Researcher: How does a minibinder grip a surface that mixes hydrophobic patches with charged side chains and exposed backbone? The target is an Xcc1710-like domain-containing protein from Chromatiales.

Target sequence: MRFTLDNHPTANLVTGLTRDGIHVGERFFGSSLILSASALFADWAATDVATLDLEALAPALQMDPEILILGTGAQIRFPESALYAALAARDIGLEVMDTAAACRTYNVLVTEERPVVAALILS

Starting binder: DDDDEINFRDDNLEQLLEDFDRSFEALAEYMFQEADPDFDPSDPENRRILRKVFKAFATIAEIILRRLAR

Predicted structure:
Amino acid sequence: MRFTLDNHPTANLVTGLTRDGIHVGERFFGSSLILSASALFADWAATDVATLDLEALAPALQMDPEILILGTGAQIRFPESALYAALAARDIGLEVMDTAAACRTYNVLVTEERPVVAALILS
Amino acid sequence: DDDDEINFRDDNLEQLLEDFDRSFEALAEYMFQEADPDFDPSDPENRRILRKVFKAFATIAEIILRRLAR
Repeated sequence: MRFTLDNHPTANLVTGLTRDGIHVGERFFGSSLILSASALFADWAATDVATLDLEALAPALQMDPEILILGTGAQIRFPESALYAALAARDIGLEVMDTAAACRTYNVLVTEERPVVAALILS
Repeated sequence: DDDDEINFRDDNLEQLLEDFDRSFEALAEYMFQEADPDFDPSDPENRRILRKVFKAFATIAEIILRRLAR
């Protein structure tokens, strides 16, 4: 049996979603959060997609995404076009989904080792 | 009600396809009906925005299609 010691750290995968929170691996977070394969920003304060801006997304930008997935809660809600413009200027593709869909899509992209960040709103 | 946990530990390609389809349809409806009135898709800067959004969709679609072909 070939054994590879610590080639890659365990990636952050979203393992569960309830109305009360988000499971990441074996951890539970009772608030909105931002994560990538290697980093996590807990207690993200964003609640309103319509007013979301780069300042609110600063933790996501620090994780260096090529794709940013915004999970908007139980229903898909779109931010203003100015946010799309600001992210595109930084070479970031914004994808907007309900939060459950965002979790599934994020996991697939992480598993495929793509530079994805998910910003997940609980609602 | 406490039984409403969604478990993401298993692959669910059918749900991924539904997620992708719903997200793409919602974006199309938003751009057609709810888009910022100042967003002109013939503007070169706005075309750059559209290319980034569509490239991200294309990346997601590629992965889904590869897994379906397995």

Modeller: It begins with an N-terminal loop along a target strand and two helices across the neighbouring surface. All structures and outcomes here are predictions, untested by experiment.

Researcher: The first trial changes binder Phe8 to Leu and Gln15 to Trp. Phe8 nestles among target residues 14 to 17, Cys103 and Arg104; Gln15 touches Arg104.

Modeller: This ranks far worse, so the start remains the working design. No reliable bound arrangement emerges, leaving no contacts to explain which mutation is responsible.

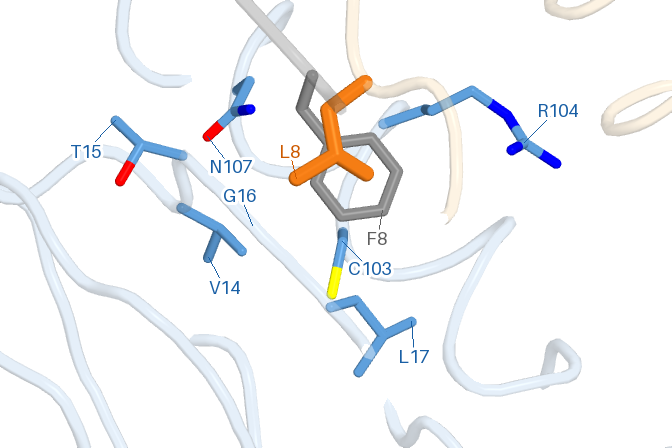
Phe8 to Leu near target Val14, Cys103 and Arg104, with the old side chain gray, the new orange and target residues blue. Each close-up shows one of several predicted models, with close polar atoms joined by dashes; a bond that most other predictions lack is treated as absent in the text.

Researcher: What about Glu5 to Tyr with Tyr30 to Gln? Glu5 touches target Thr18, while Tyr30, in the first helix, meets Phe78 and hydrogen-bonds to Pro79's backbone.

Modeller: The ranking hardly moves, and neither is kept. Tyr5 adds target Gly16; Gln30 retains Phe78 but loses the hydrogen bond. The effects may be small or may cancel.

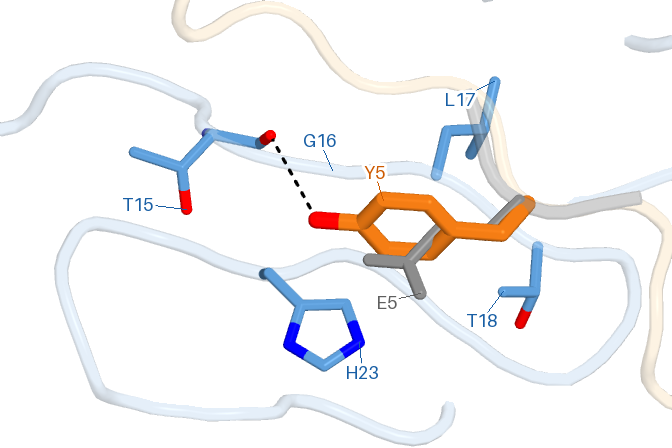
Glu5 to Tyr beside target Gly16 and Thr18.

Researcher: And Ala26 to Gly with Glu62 to Ile? Ala26 rests against target Ile76 and Phe78; Glu62, in the second helix, grazes Arg114.

Modeller: They rank about level and are dropped. Gly26 only brushes Phe78, and Ile62 makes no lasting contact. Binder Ser23 gains a hydrogen bond to target Val96's backbone, perhaps compensating.

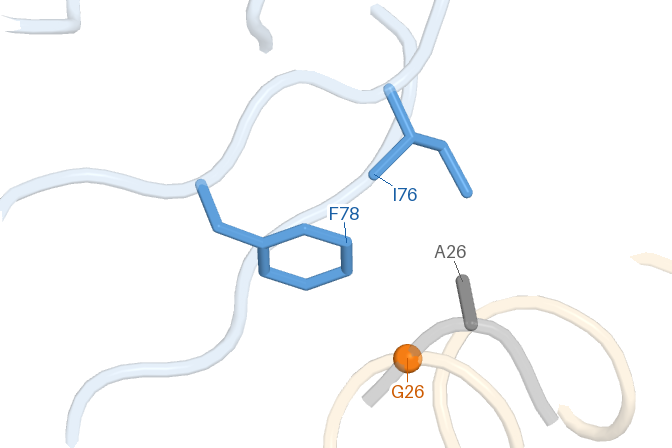
Ala26 to Gly near target Ile76 and Phe78.

Researcher: Binder Leu27 also lies against target Phe78. What does Leu27 to Asn do?

Modeller: It ranks better and enters the working design. Asn27 keeps Phe78 and hydrogen-bonds to the backbone of target Val96. Its amide probably satisfies a strand's polar group, which leucine cannot do.

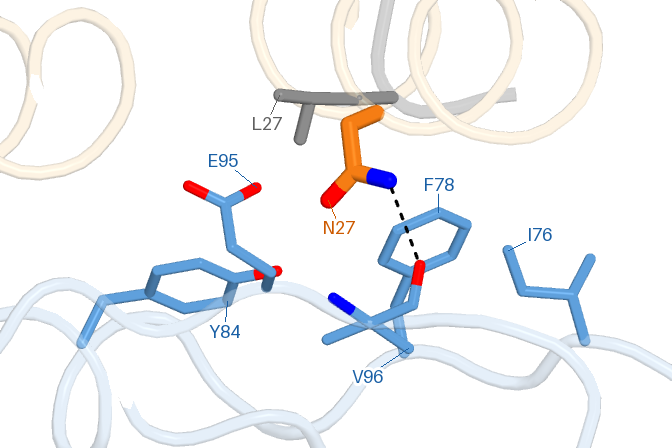
Leu27 to Asn near target Phe78 and Val96.

Researcher: Take Met31 to Leu with Lys52 to Tyr. Met31 has no consistent partner; Lys52, in the second helix, touches target Ala88 and Asp91.

Modeller: The pair ranks better, and both carry forward. Leu31 reaches target Tyr84. Tyr52 keeps lysine's partners, adds Ile92 and hydrogen-bonds to Asp91, which also gains a salt bridge from binder Arg48. Fuller coverage of this patch may help, though the mutations' shares are unknown.

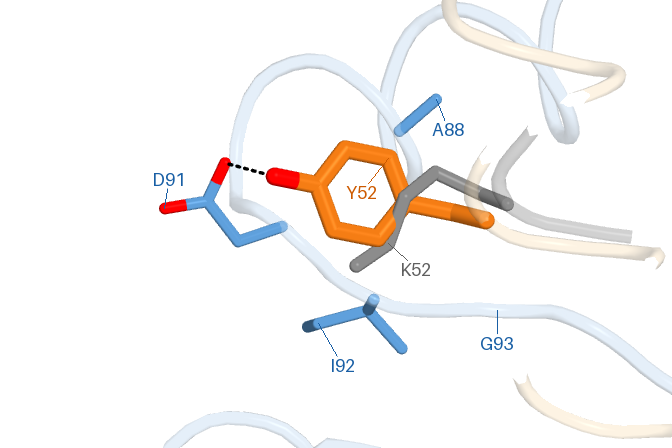
Lys52 to Tyr beside target Ala88, Asp91 and Ile92.

Researcher: How about Ala56 to Ser, where the binder meets target Ile67 and Glu95?

Modeller: The ranking is essentially unchanged, so alanine stays. Serine touches the same residues, and its hydroxyl apparently adds nothing useful.

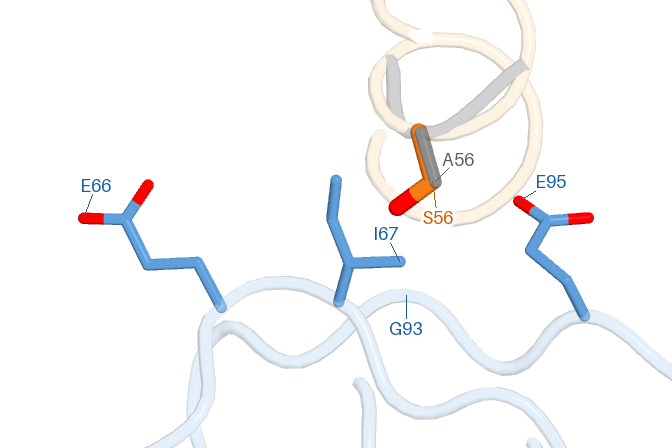
Ala56 to Ser near target Ile67 and Glu95.

Researcher: Suppose Ala56 to Ser comes with Asp19 to Ser. Asp19, in the first helix, touches target Ala101 and forms a salt bridge with Arg104.

Modeller: That ranks worse and is discarded. Ser56 keeps its neighbours; Ser19 retains Ala101 but loses the bridge. Since Ser56 alone is neutral, losing Asp19's charge is the likely cost, even though binder Asp11 now pairs with Arg104.

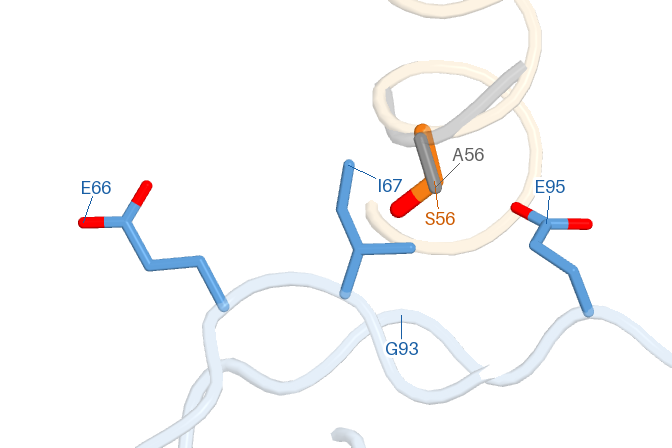
Ala56 to Ser, in the paired trial, near target Ile67 and Glu95.

Researcher: What happens with Glu5 to Leu, at the loop's contact with target Thr18?

Modeller: It ranks much the same, and Glu5 remains. Like tyrosine, leucine adds target Gly16, suggesting that extra contact here counts for little.

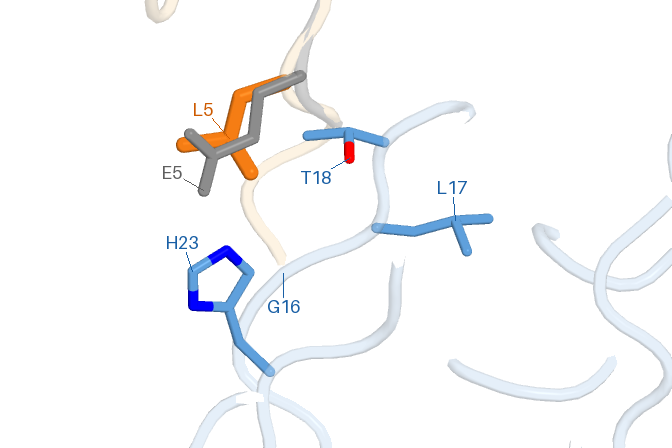
Glu5 to Leu beside target Gly16 and Thr18.

Researcher: And Phe8 to Tyr? The ring sits between the target's strand and its Ala100, Cys103 and Arg104, with a backbone hydrogen bond to Thr15.

Modeller: The design ranks worse, so Phe8 stays. Tyr8 moves to target Asn107 and Val108, hydrogen-bonding to Asn107, and binder Ile6 loses its backbone bond to Leu17. The pocket probably cannot accommodate the hydroxyl, displacing the loop.

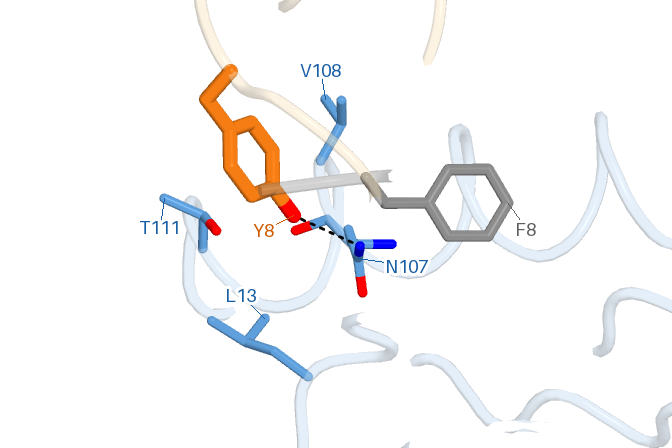
Phe8 to Tyr near target Asn107 and Val108, with the old binder overlaid on the new pose.

Researcher: Consider Ile60 to Thr with Ile63 to Ser, in the second helix. Ile60 contacts target Thr105 and Leu109; Ile63 contacts Val108, Glu112 and Arg114.

Modeller: Together they rank better and join the working design. Thr60 hydrogen-bonds to target Glu95, while Ser63 touches Glu112 and hydrogen-bonds to Arg114. Small hydroxyl side chains seem to suit these charged neighbours, despite lost hydrophobic contact and binder Arg67's lost bridge to Glu112. Neither mutation can be credited alone.

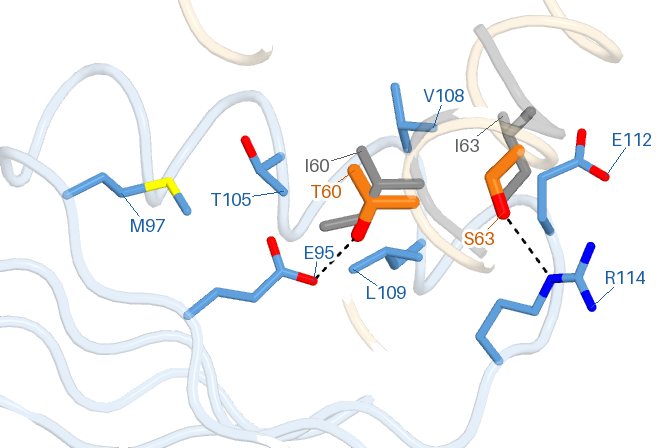
Ile60 to Thr and Ile63 to Ser near target Glu95, Glu112 and Arg114.

Researcher: What of Arg9 to Asn with Tyr30 to Ile? Arg9 touches target Thr15; Tyr30 now meets Tyr84 as well as Phe78 and Pro79's backbone.

Modeller: They rank worse and are left behind. Asn9 scarcely reaches Thr15, and Ile30 keeps only Phe78. Either loss could matter, although Gln30 gives up the same hydrogen bond without an overall penalty in its earlier pairing.

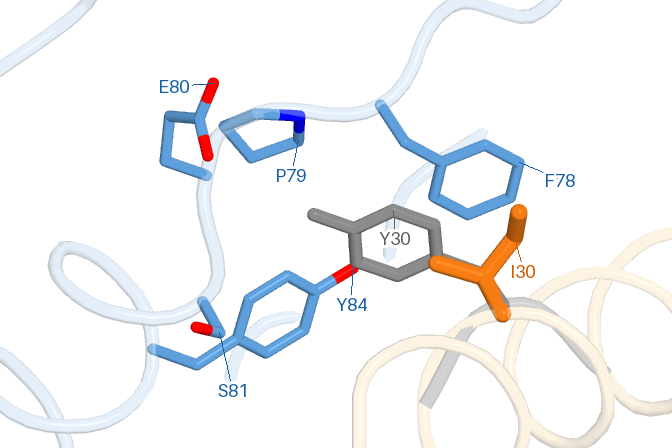
Tyr30 to Ile near target Phe78, Pro79 and Tyr84.

Researcher: Now Asp4 to Pro with Phe8 to Leu. Asp4 skims target Leu17 and Thr18, and Phe8 occupies its pocket.

Modeller: There is no real change in rank, and neither is adopted. Pro4 stays peripheral; Leu8 keeps the Thr15 backbone bond and the pocket contacts except Leu17. Leucine seems tolerable, casting suspicion on Trp15 in the first trial, though the surrounding design differs.

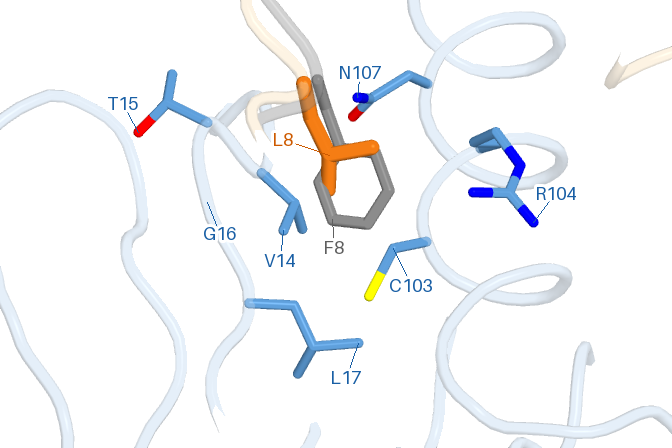
Phe8 to Leu among target Val14, Cys103 and Arg104.

Researcher: And Glu5 to Asp with Ile6 to Leu? Glu5 touches target Thr18; Ile6 lies against Leu17, their backbones hydrogen-bonded.

Modeller: This ranks on a par with the working design, which stands. Those contacts all persist, as expected when similar side chains sit on a backbone-mediated pairing.

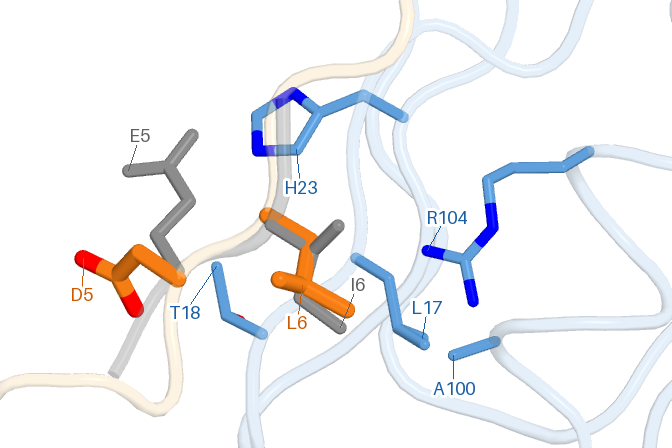
Glu5 to Asp and Ile6 to Leu beside target Leu17 and Thr18.

Researcher: What about Arg48 to Lys? This second-helix arginine bridges to target Asp91, touches Ala88 and hydrogen-bonds to its backbone.

Modeller: It ranks about equally, so arginine is retained. Lysine loses the hydrogen bond but keeps the Ala88 contact and salt bridge, so positive charge may suffice.

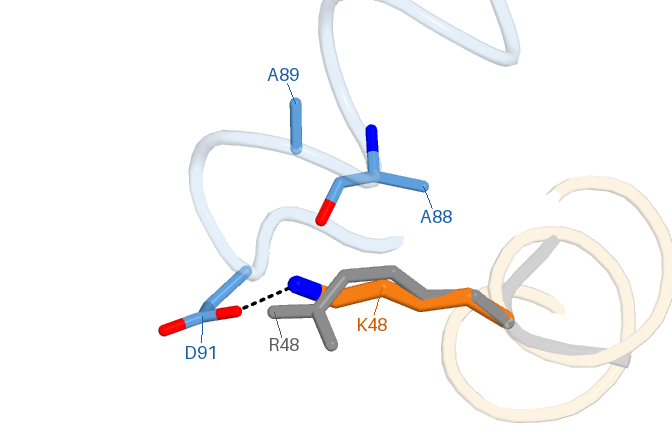
Arg48 to Lys beside target Ala88 and Asp91.

Researcher: Take Val53 to Tyr with Phe57 to Leu. Val53 meets target Tyr84; Phe57 lies against Glu95 and hydrogen-bonds to it through the binder's backbone.

Modeller: The combination ranks worse and is rejected. Tyr53 leaves Tyr84 and only skims target residues 93 to 95, while Leu57 loses the hydrogen bond and most contact with Glu95. Swapping where the bulk sits probably unseats this stretch, but either mutation could be responsible.

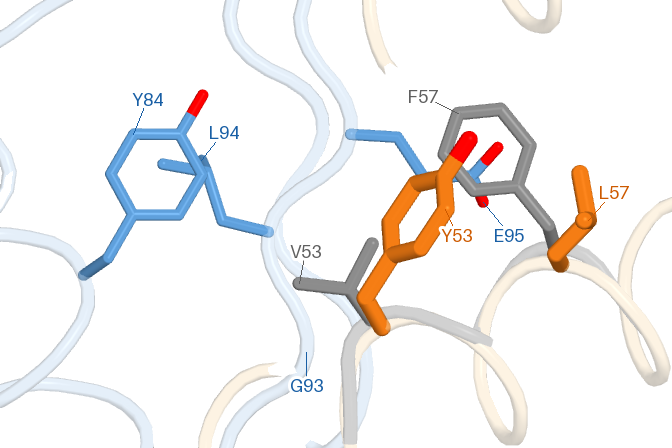
Val53 to Tyr and Phe57 to Leu near target Tyr84 and Glu95.

Researcher: And Arg67 to Glu, near the binder's C-terminus, where arginine now has no stable partner?

Modeller: The ranking holds steady, and Arg67 stays. Glu67 lies near the like-charged target Glu112, but repulsion is presumably weak at this fringe.

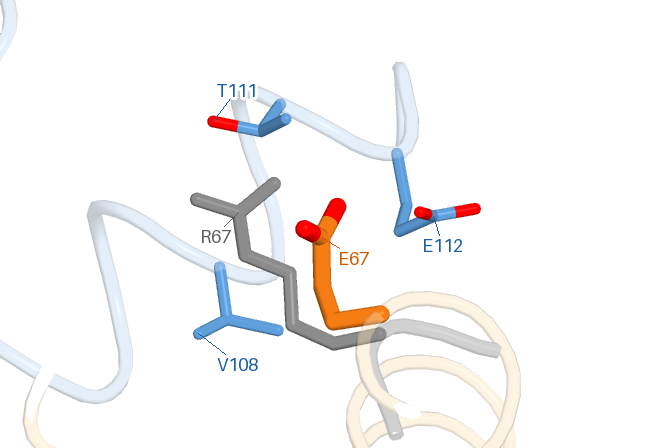
Arg67 to Glu near target Glu112.

Researcher: Which design is best overall?

Modeller: The one combining Leu27 to Asn, Met31 to Leu, Lys52 to Tyr, Ile60 to Thr and Ile63 to Ser. It ranks far better than the start, with a confidently predicted interface.

Final binder: DDDDEINFRDDNLEQLLEDFDRSFEANAEYLFQEADPDFDPSDPENRRILRYVFKAFATTAESILRRLAR

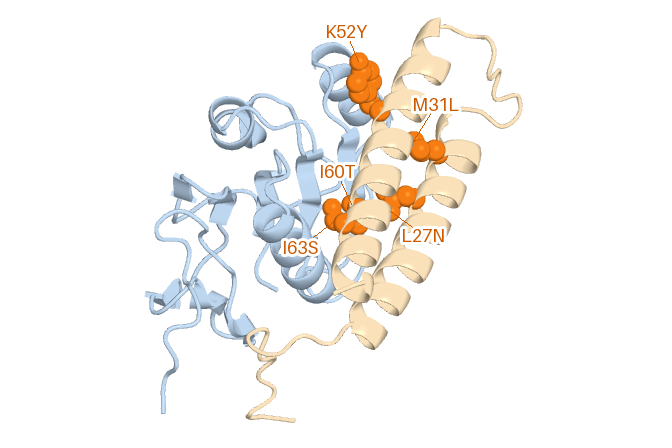
The final complex, with the target pale blue, the binder pale orange and side chains changed from the start as orange spheres.

Researcher: So what does this target want from a binder?

Modeller: The predictions favor a loop paired with target Thr15 and Leu17 through backbone bonds, with Phe, or possibly Leu, at binder position 8. The first helix suits an acid at 19 facing target Arg104, Asn27 bonding to Val96's backbone, and Tyr30 and Leu31 covering the Phe78 and Tyr84 patch. The second suits a positive charge at 48 and Tyr52 by target Asp91, Val53 and Phe57 against Tyr84 and Glu95, and small hydroxyl side chains at 60 and 63 for Glu95 and Arg114.

Binder positions 5 and 67 look permissive. Avoid Tyr at 8 and losing the acid at 19. On evidence from paired mutations only, be wary of Trp15, Asn9 with Ile30, and Tyr53 with Leu57.